The target is the alkaline proteinase inhibitor/outer membrane lipoprotein Omp19 domain-containing protein from the Rhizobium/Agrobacterium group.

Target sequence: MRVRGLGWVVFAVCLAASASGQLSAQEVGEAIVDATIGEWLIASEDGSVGCHIILGKDKTIGGRVVTEGKTCEAPWHDEIAAWDFSDPGIVLRDATRKQLVGFQEHEGGAWKTPMDVSPAIYFIPQPGSMDRIPTAKEAYGNWVLSDRKGKSLCHLSLLETVSKRLDDASAVELGKDCAASVKKTKIDAWQIAEIQLVIIGGEDWVYTMTPDKDGFVSDDGKFHLKRDE

Starting nanobody, numbered sequentially along the chain: QVQLVETGGGLVQPGGSLRLSCTASGFTYGVYIENWVRQAPGKGLEWLSGIVTFKGVTYYADSVKGRFTISRDNAKNTLYLQMNSLQPDDTAVYFCARADMLEGGTLRWYWGQGTQVTVSS

Structure prediction before any mutation:
Amino acid sequence: MRVRGLGWVVFAVCLAASASGQLSAQEVGEAIVDATIGEWLIASEDGSVGCHIILGKDKTIGGRVVTEGKTCEAPWHDEIAAWDFSDPGIVLRDATRKQLVGFQEHEGGAWKTPMDVSPAIYFIPQPGSMDRIPTAKEAYGNWVLSDRKGKSLCHLSLLETVSKRLDDASAVELGKDCAASVKKTKIDAWQIAEIQLVIIGGEDWVYTMTPDKDGFVSDDGKFHLKRDE
Amino acid sequence: QVQLVETGGGLVQPGGSLRLSCTASGFTYGVYIENWVRQAPGKGLEWLSGIVTFKGVTYYADSVKGRFTISRDNAKNTLYLQMNSLQPDDTAVYFCARADMLEGGTLRWYWGQGTQVTVSS
Repeated sequence: MRVRGLGWVVFAVCLAASASGQLSAQEVGEAIVDATIGEWLIASEDGSVGCHIILGKDKTIGGRVVTEGKTCEAPWHDEIAAWDFSDPGIVLRDATRKQLVGFQEHEGGAWKTPMDVSPAIYFIPQPGSMDRIPTAKEAYGNWVLSDRKGKSLCHLSLLETVSKRLDDASAVELGKDCAASVKKTKIDAWQIAEIQLVIIGGEDWVYTMTPDKDGFVSDDGKFHLKRDE
Repeated sequence: QVQLVETGGGLVQPGGSLRLSCTASGFTYGVYIENWVRQAPGKGLEWLSGIVTFKGVTYYADSVKGRFTISRDNAKNTLYLQMNSLQPDDTAVYFCARADMLEGGTLRWYWGQGTQVTVSS
């Protein structure tokens, strides 16, 4: 085996390797910061917190600047002044460097408060129009499933009744006029899984959706749920 | 303890293709960038490509742009490098490397053991 780089050897080359590598350690750090800045949503699983903030790049006391986004309802929202990386994760601080809340990545890729904090508070990057975590109460009722252009594909009801097939999910009833493509999925159940509404069908068919204004949008953007009045 | 293990190296003819894999185990916390780096015989290390987690933003060195594609399967915790149009000067040991961003902008690096790629007729 020819010389295999131990961690420090490859690390030293990353510091010195800009000659051919095109990306220095400083540029790596800047890439990570650039990927982290922007709009984030702070949202609690019980609905008591919903706050858009903007993580900025400029340095300040306690880390880097935070500015207020579109809307913010959180007990400490007026105190948020800075953010920084932590080991592990990201912290938000007030103007005196006091930690207000910390978030870390958990299994499945969700960013949230440590497991011993209740209710869980999620930290969601690039939320778009998402302004909340869905709750079962909000999901219950009658909906129209439509495609990207707004064409109605199916009327369906998300019920409170437990699914006959899945004891950790609630039942779905499809309307009579669903498109063949929707009937083929055999949708019969739904549940809330952390930050997503999960629609469940036959043969392990699963479709995940997130809040979008007064309804939901699928992760791939192909489908919308809008409240049926 | 984080462990990075590269697989998929081997012998390939000029113009051929290979896909390298890097499987991470241990844990994943924080904001980080995963990278492919290579070392050709008698040369130093060359950074090739990187992908920043959660947003999936990709970066490429000019020497491989258009020929190599970095990607990730989050469910398998596996990083990939698809290498096309391979030439003899692509012969090297290829390493997967991860840099975690810590408080204050400090980077913590983790490295795999590498996998040999040989491009020869």

All structures and binding effects described here are computed predictions, not measurements.

Round 1 combines M101I, L102I and L107A in the binder's CDR3 loop. Met101 rests against target Gly29, Ile32 and Phe85, Leu102 against target Asp87, and Leu107 against target Ala25 and Val28. The variant's affinity is estimated to be far lower than that of the starting design, which is kept. No reliable pose emerges. Lost hydrophobic packing is a plausible cause, but no single mutation can be blamed.

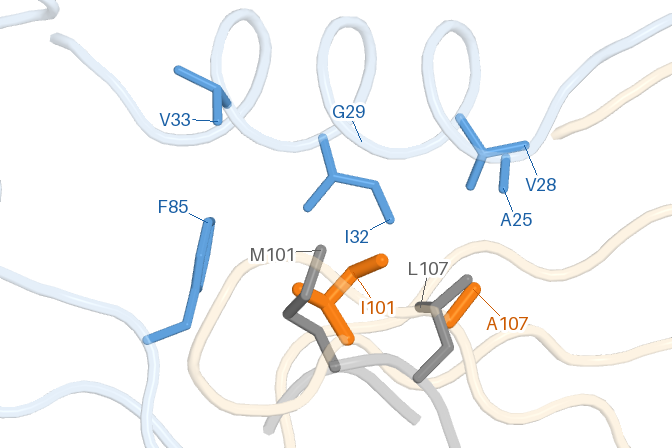
M101I and L107A near target Ala25, Val28, Ile32 and Phe85, with old side chains gray, new ones orange and target residues blue. The close-ups each come from a single predicted structure, whose polar contacts are dashed; the text counts only contacts that most of the models share.

Round 2 examines Y29R in CDR1, where the tyrosine lies against target Glu105. Predicted binding is essentially unaffected, and the starting design stays. The arginine meets target Gln104 and Glu105, but placing a positive charge beside the glutamate brings no evident benefit.

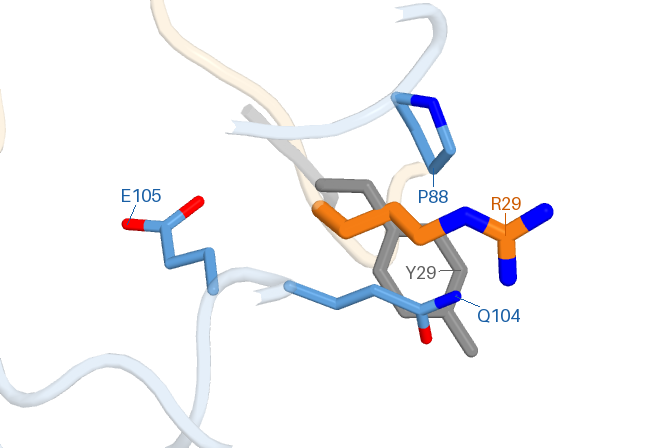
Y29R beside target Pro88, Gln104 and Glu105.

Round 3 makes I33M in CDR1, replacing an isoleucine that contacts target Ile32. In this binder, the mutation is a predicted improvement, and the variant becomes the best design so far. The pose shifts, and the methionine reaches target Val28 and Ala31 as well as Ile32. A longer, unbranched side chain probably follows this nonpolar helix face more closely.

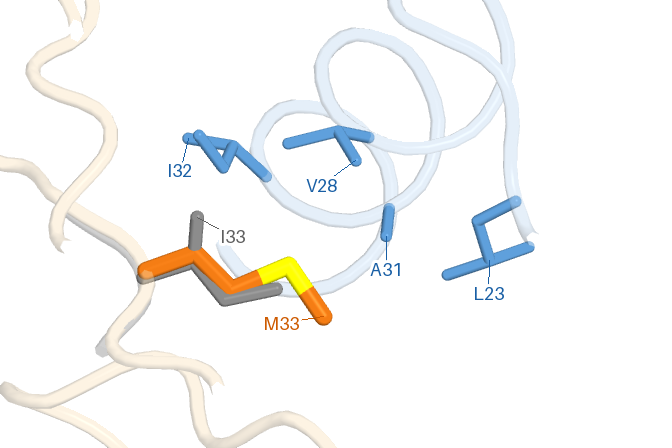
I33M with target Leu23, Val28, Ala31 and Ile32.

Round 4 tries V57I in CDR2, where the valine only grazes target Ala35. The computed stability of the complex is about the same, so valine stays. Isoleucine sits more fully against that alanine, but the added contact seems too minor to matter.

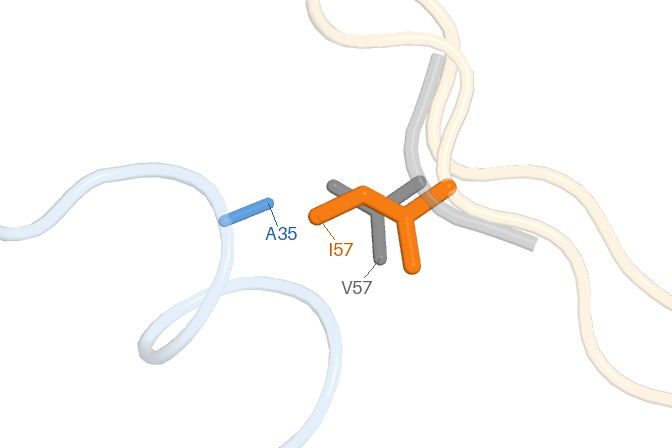
V57I next to target Ala35.

Round 5 introduces K55T in CDR2. The lysine hydrogen-bonds to the backbone of target Ala35 and Ile37 and lies against Ala35 and Gln126. With this mutation, binding is expected to weaken, and lysine is retained. In a shifted pose, threonine only skims target Ala35, Trp40, Pro125 and Gln126. It is probably too short to reach the backbone groups that lysine bonds to.

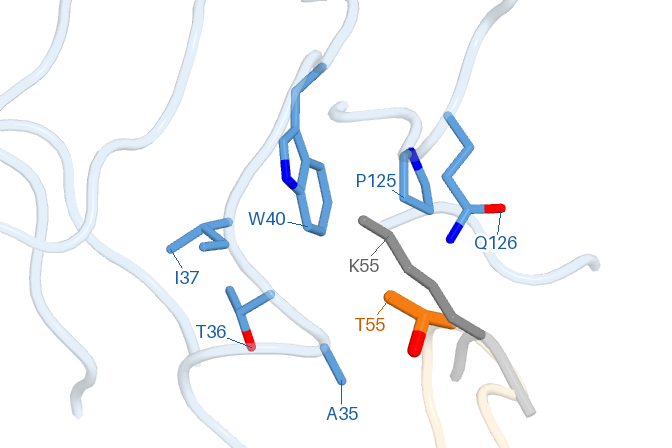
K55T among target Ala35, Ile37, Trp40, Pro125 and Gln126.

Round 6 combines G30W and M33L in CDR1 with W109M in CDR3. Binder Gly30 brushes target Pro88 and Glu105, Met33 covers target Val28, Ala31 and Ile32, and Trp109 leans on target Val28. Affinity is estimated to be far below that of the best design so far, and all three are dropped. The model cannot place this variant with confidence. Crowding at position 30 or poorer coverage of the target helix could be responsible.

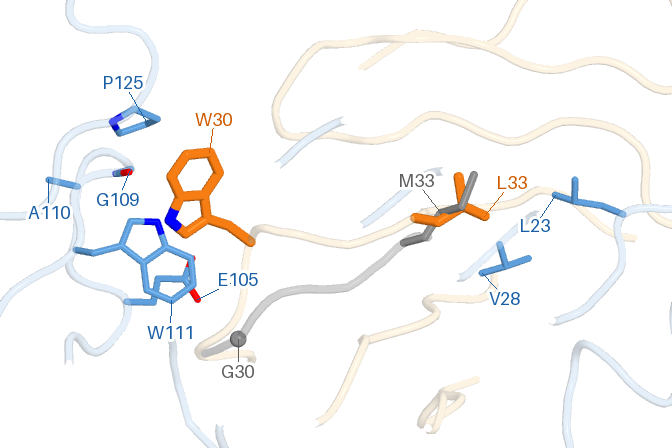
M33L and G30W with target Leu23, Val28, Glu105, Trp111 and Pro125.

Round 7 examines Y32F in CDR1, where the tyrosine has only glancing contact with target Ile32. Modelled binding is largely unaffected, and tyrosine stays. The pose shifts, with phenylalanine lightly touching target Ile32 and Glu105, so the hydroxyl appears to contribute little.

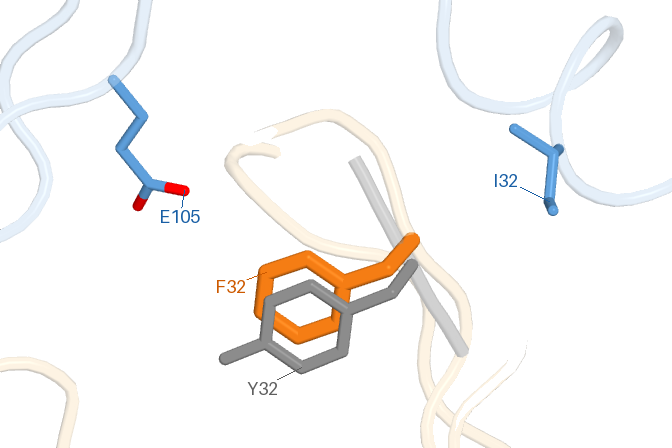
Y32F near target Ile32 and Glu105.

Round 8 brings together F54L and Y59L in CDR2 and L102V in CDR3. Binder Phe54 sits against target Thr36, Trp40 and Trp111, Tyr59 against target Ala31, and Leu102 against target Asp87. The set is a predicted improvement for binding, and all three join I33M in the best design so far. Leu54 and Val102 keep their predecessors' partners, while Leu59 loosens its contact with target Ala31. Smaller side chains may let the binder settle into its shifted pose, but the contacts neither explain the gain nor single out a mutation.

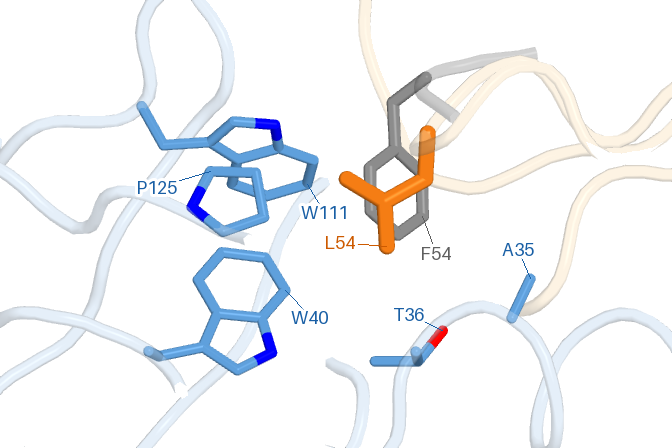
F54L with target Thr36, Trp40, Trp111 and Pro125.

Round 9 tries Y29A, removing a binder ring that now lies along target Glu105, His106 and Glu107. The complex is predicted to be about as stable as before, and the mutation is not kept. Alanine retains only the contact with Glu105. Together with Y29R, this suggests that the ring adds little at this site.

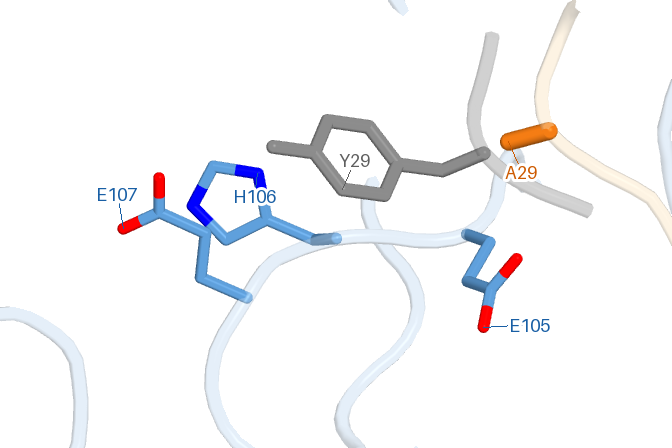
Y29A beside target Glu105, His106 and Glu107.

Round 10 combines V31M, V57L and E103N, one in each CDR. Binder Val31 nestles among target Ile32, Phe85, Ile90 and Trp111, Val57 grazes target Ala35, and Glu103 forms a salt bridge with target Arg93. With these mutations, binding is expected to persist at about the same strength, and none is carried forward.

In the shifted pose, Met31 trades target Ile90 for Ala35 and Thr36, and Leu57 has no lasting contact. Asn103 gives up the salt bridge but touches target Ser86 and hydrogen-bonds to the backbone of Asp87. Binder Leu54 also exchanges target Thr36 for Pro125. Gains and losses may cancel.

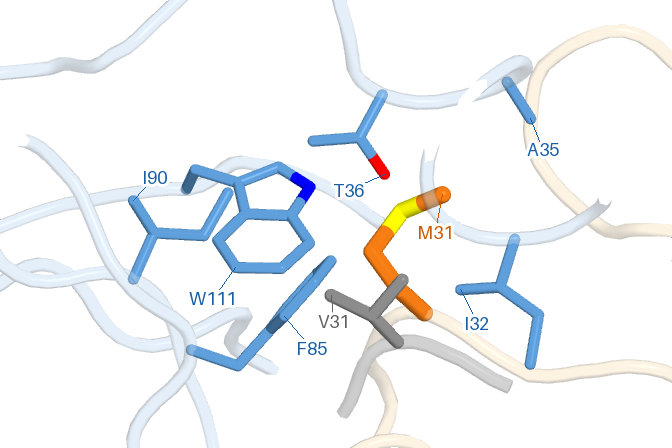
V31M among target Ile32, Ala35, Thr36, Phe85, Ile90 and Trp111.

Round 11 applies Y32F to the current design, where the tyrosine still just brushes target Ile32. Estimated affinity is close to that of the best design so far, which stays. Phenylalanine makes the same faint contact, consistent with a peripheral position.

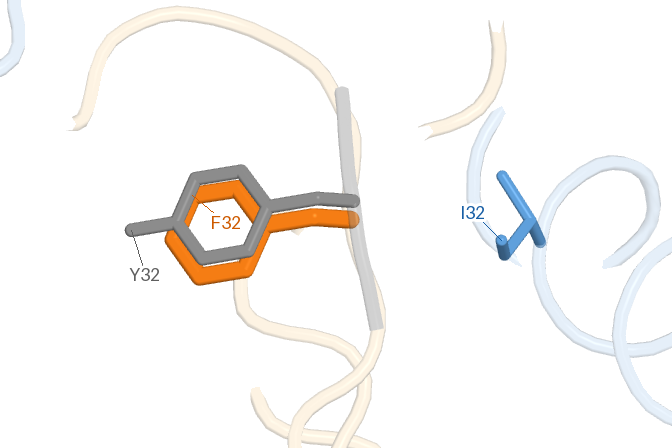
Y32F next to target Ile32.

Round 12 examines V31P, L54F and E103S. Beforehand, binder Val31 contacts target Ile32, Phe85, Ile90 and Trp111, Leu54 contacts target Thr36, Trp40 and Trp111, and Glu103 pairs with target Arg93. Predicted binding is little affected, and the set is left behind.

As the pose shifts, proline loses target Ile32, phenylalanine adds target Pro125, and serine touches target Ser86 in place of the salt bridge. Binder Tyr29 gains a backbone-to-backbone hydrogen bond with target Glu105 but leaves His106, and binder Lys55 loses its bond to target Ala35. The salt bridge again looks dispensable, though the accompanying mutations could be compensating.

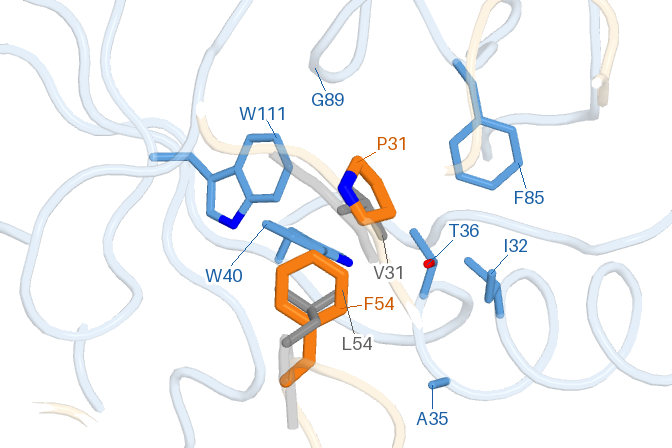
V31P and L54F with target Ile32, Thr36, Trp40, Phe85 and Trp111.

Round 13 introduces G30K, L54Y and L59F. Binder Gly30 makes a backbone hydrogen bond to target Glu105, Leu54 rests on target Thr36, Trp40 and Trp111, and Leu59 skims target Ala31. The combination is a large predicted setback for binding and is discarded.

Lys30 keeps the hydrogen bond, forms a salt bridge with target Asp87 and touches Pro88. Tyr54 adds target Ala35 and Pro125, and Phe59 presses on target Ala31. However, the pose shifts: binder Tyr29 loses target His106, Val31 loses target Ile90, and Lys55 loses its bond to the backbone of target Ile37. The combined bulk may push the binder away from contacts worth more than the new ones.

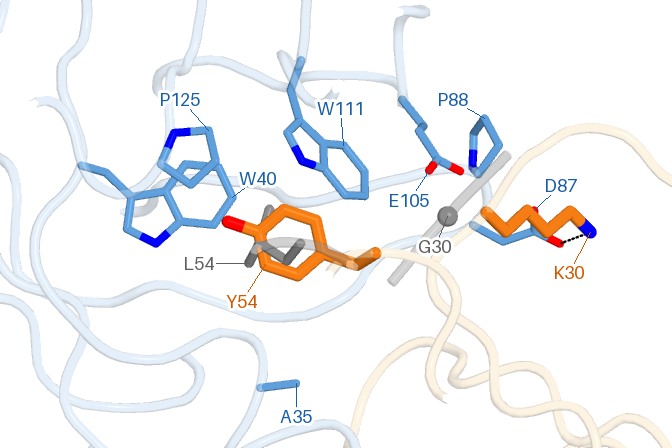
L54Y and G30K with target Trp40, Asp87, Pro88, Glu105 and Pro125.

Round 14 tries G104D in CDR3, where the glycine lightly touches target Asp84 and Phe85. The mutation leaves the modelled stability of the complex about the same, so glycine stays. In a shifted pose, the aspartate lies against target Phe85 and forms a salt bridge with Arg64, but also approaches the negative Asp84. Binder Val102 gains a backbone-to-backbone hydrogen bond with target Asp87, while Glu103 loses target Arg93. Repulsion and the lost bridge plausibly offset the gains.

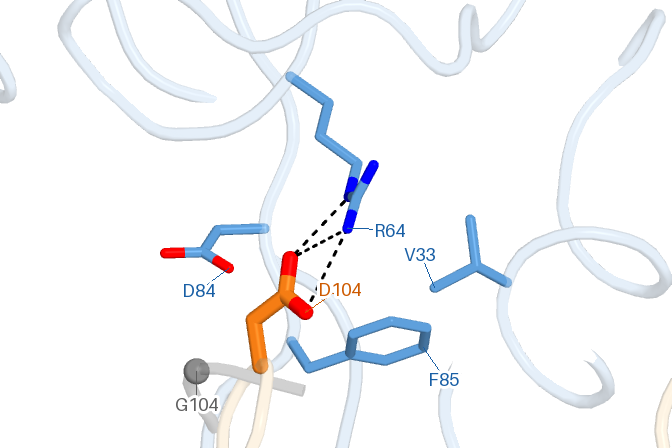
G104D near target Val33, Arg64, Asp84 and Phe85.

Round 15 makes V31F alone, at the CDR1 site bordered by target Ile32, Phe85, Ile90 and Trp111. With this mutation, binding is expected to strengthen, and the variant becomes the best design so far. The pose shifts, and the ring leaves target Ile32 but keeps the other partners and adds Thr36, Trp40 and Gly89. Binder Leu54 gains target Pro125, while Lys55 loses its bond to target Ala35. Phenylalanine likely fills this aromatic-lined pocket more completely than valine does.

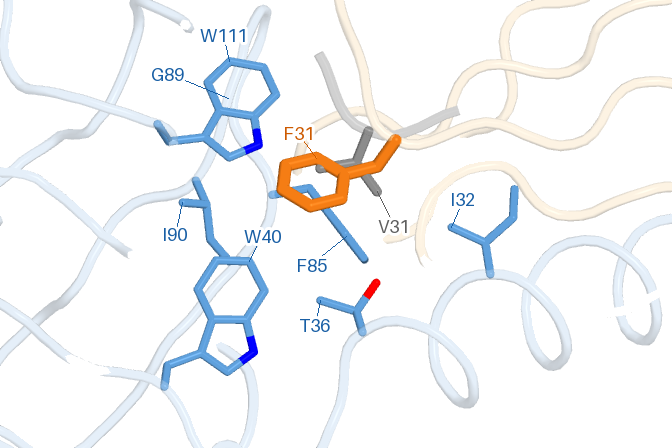
V31F among target Thr36, Trp40, Phe85, Gly89, Ile90 and Trp111.

Round 16 tries F31T, replacing the ring that contacts target Thr36, Trp40, Phe85, Gly89, Ile90 and Trp111. Affinity is estimated to be far lower than that of the best design so far, so phenylalanine stays. Threonine reaches only target Ile32 and Phe85. In the shifted pose, binder Val52 loses target Ile32, Tyr29 gains target Pro88, and Trp47 forms a backbone hydrogen bond with target Gly21. Threonine probably both underfills the pocket and brings a hydroxyl into nonpolar surroundings.

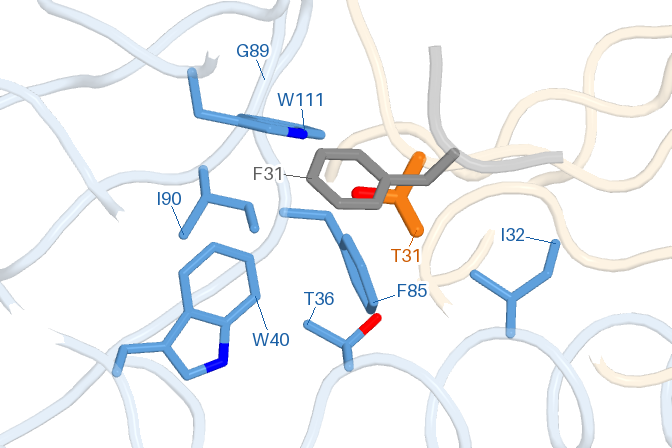
F31T with target Ile32, Trp40, Phe85, Ile90 and Trp111.

The best design overall comes from round 15 and carries V31F, I33M, F54L, Y59L and L102V. It is predicted to bind far better than the starting design, with moderate confidence in the modelled interface.

Final sequence: QVQLVETGGGLVQPGGSLRLSCTASGFTYGFYMENWVRQAPGKGLEWLSGIVTLKGVTLYADSVKGRFTISRDNAKNTLYLQMNSLQPDDTAVYFCARADMVEGGTLRWYWGQGTQVTVSS

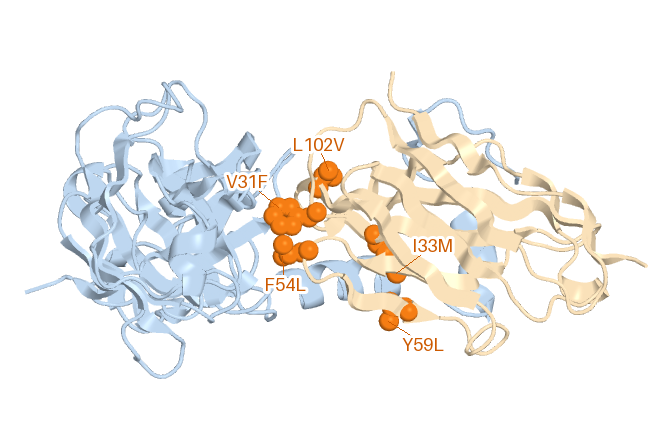
The final complex, with the target pale blue, the binder pale orange and side chains that differ from the start as orange spheres.

The predictions favor a binder that fits the target's hydrophobic surfaces closely. The clearest preferences are phenylalanine at binder position 31, in the pocket around target Trp40, Phe85, Ile90 and Trp111; flexible methionine at 33, against target Val28 and Ile32; and lysine at 55, long enough to hydrogen-bond to the target backbone at Ile37. Leucines at 54 and 59 and valine at 102 are favored as a group.

Binder Val52, Met101, Leu107 and Trp109 cover the target's helical face from Ala25 to Ala35, and framework Trp47 meets target Leu23. Binder Glu103 and Arg108 pair with target Arg93 and Asp87, respectively. None of these binder residues is tested alone, though Glu103 appears replaceable. Binder positions 29, 32, 57 and 104 tolerate the mutations tried without gaining from them.

The predictions argue against threonine at binder position 31 or 55, against changing the CDR3 hydrophobic residues as in round 1, and against both combinations that put a large side chain in place of Gly30. Extra contacts alone do not ensure better predicted binding, especially when they come at the expense of pocket packing and backbone hydrogen bonds.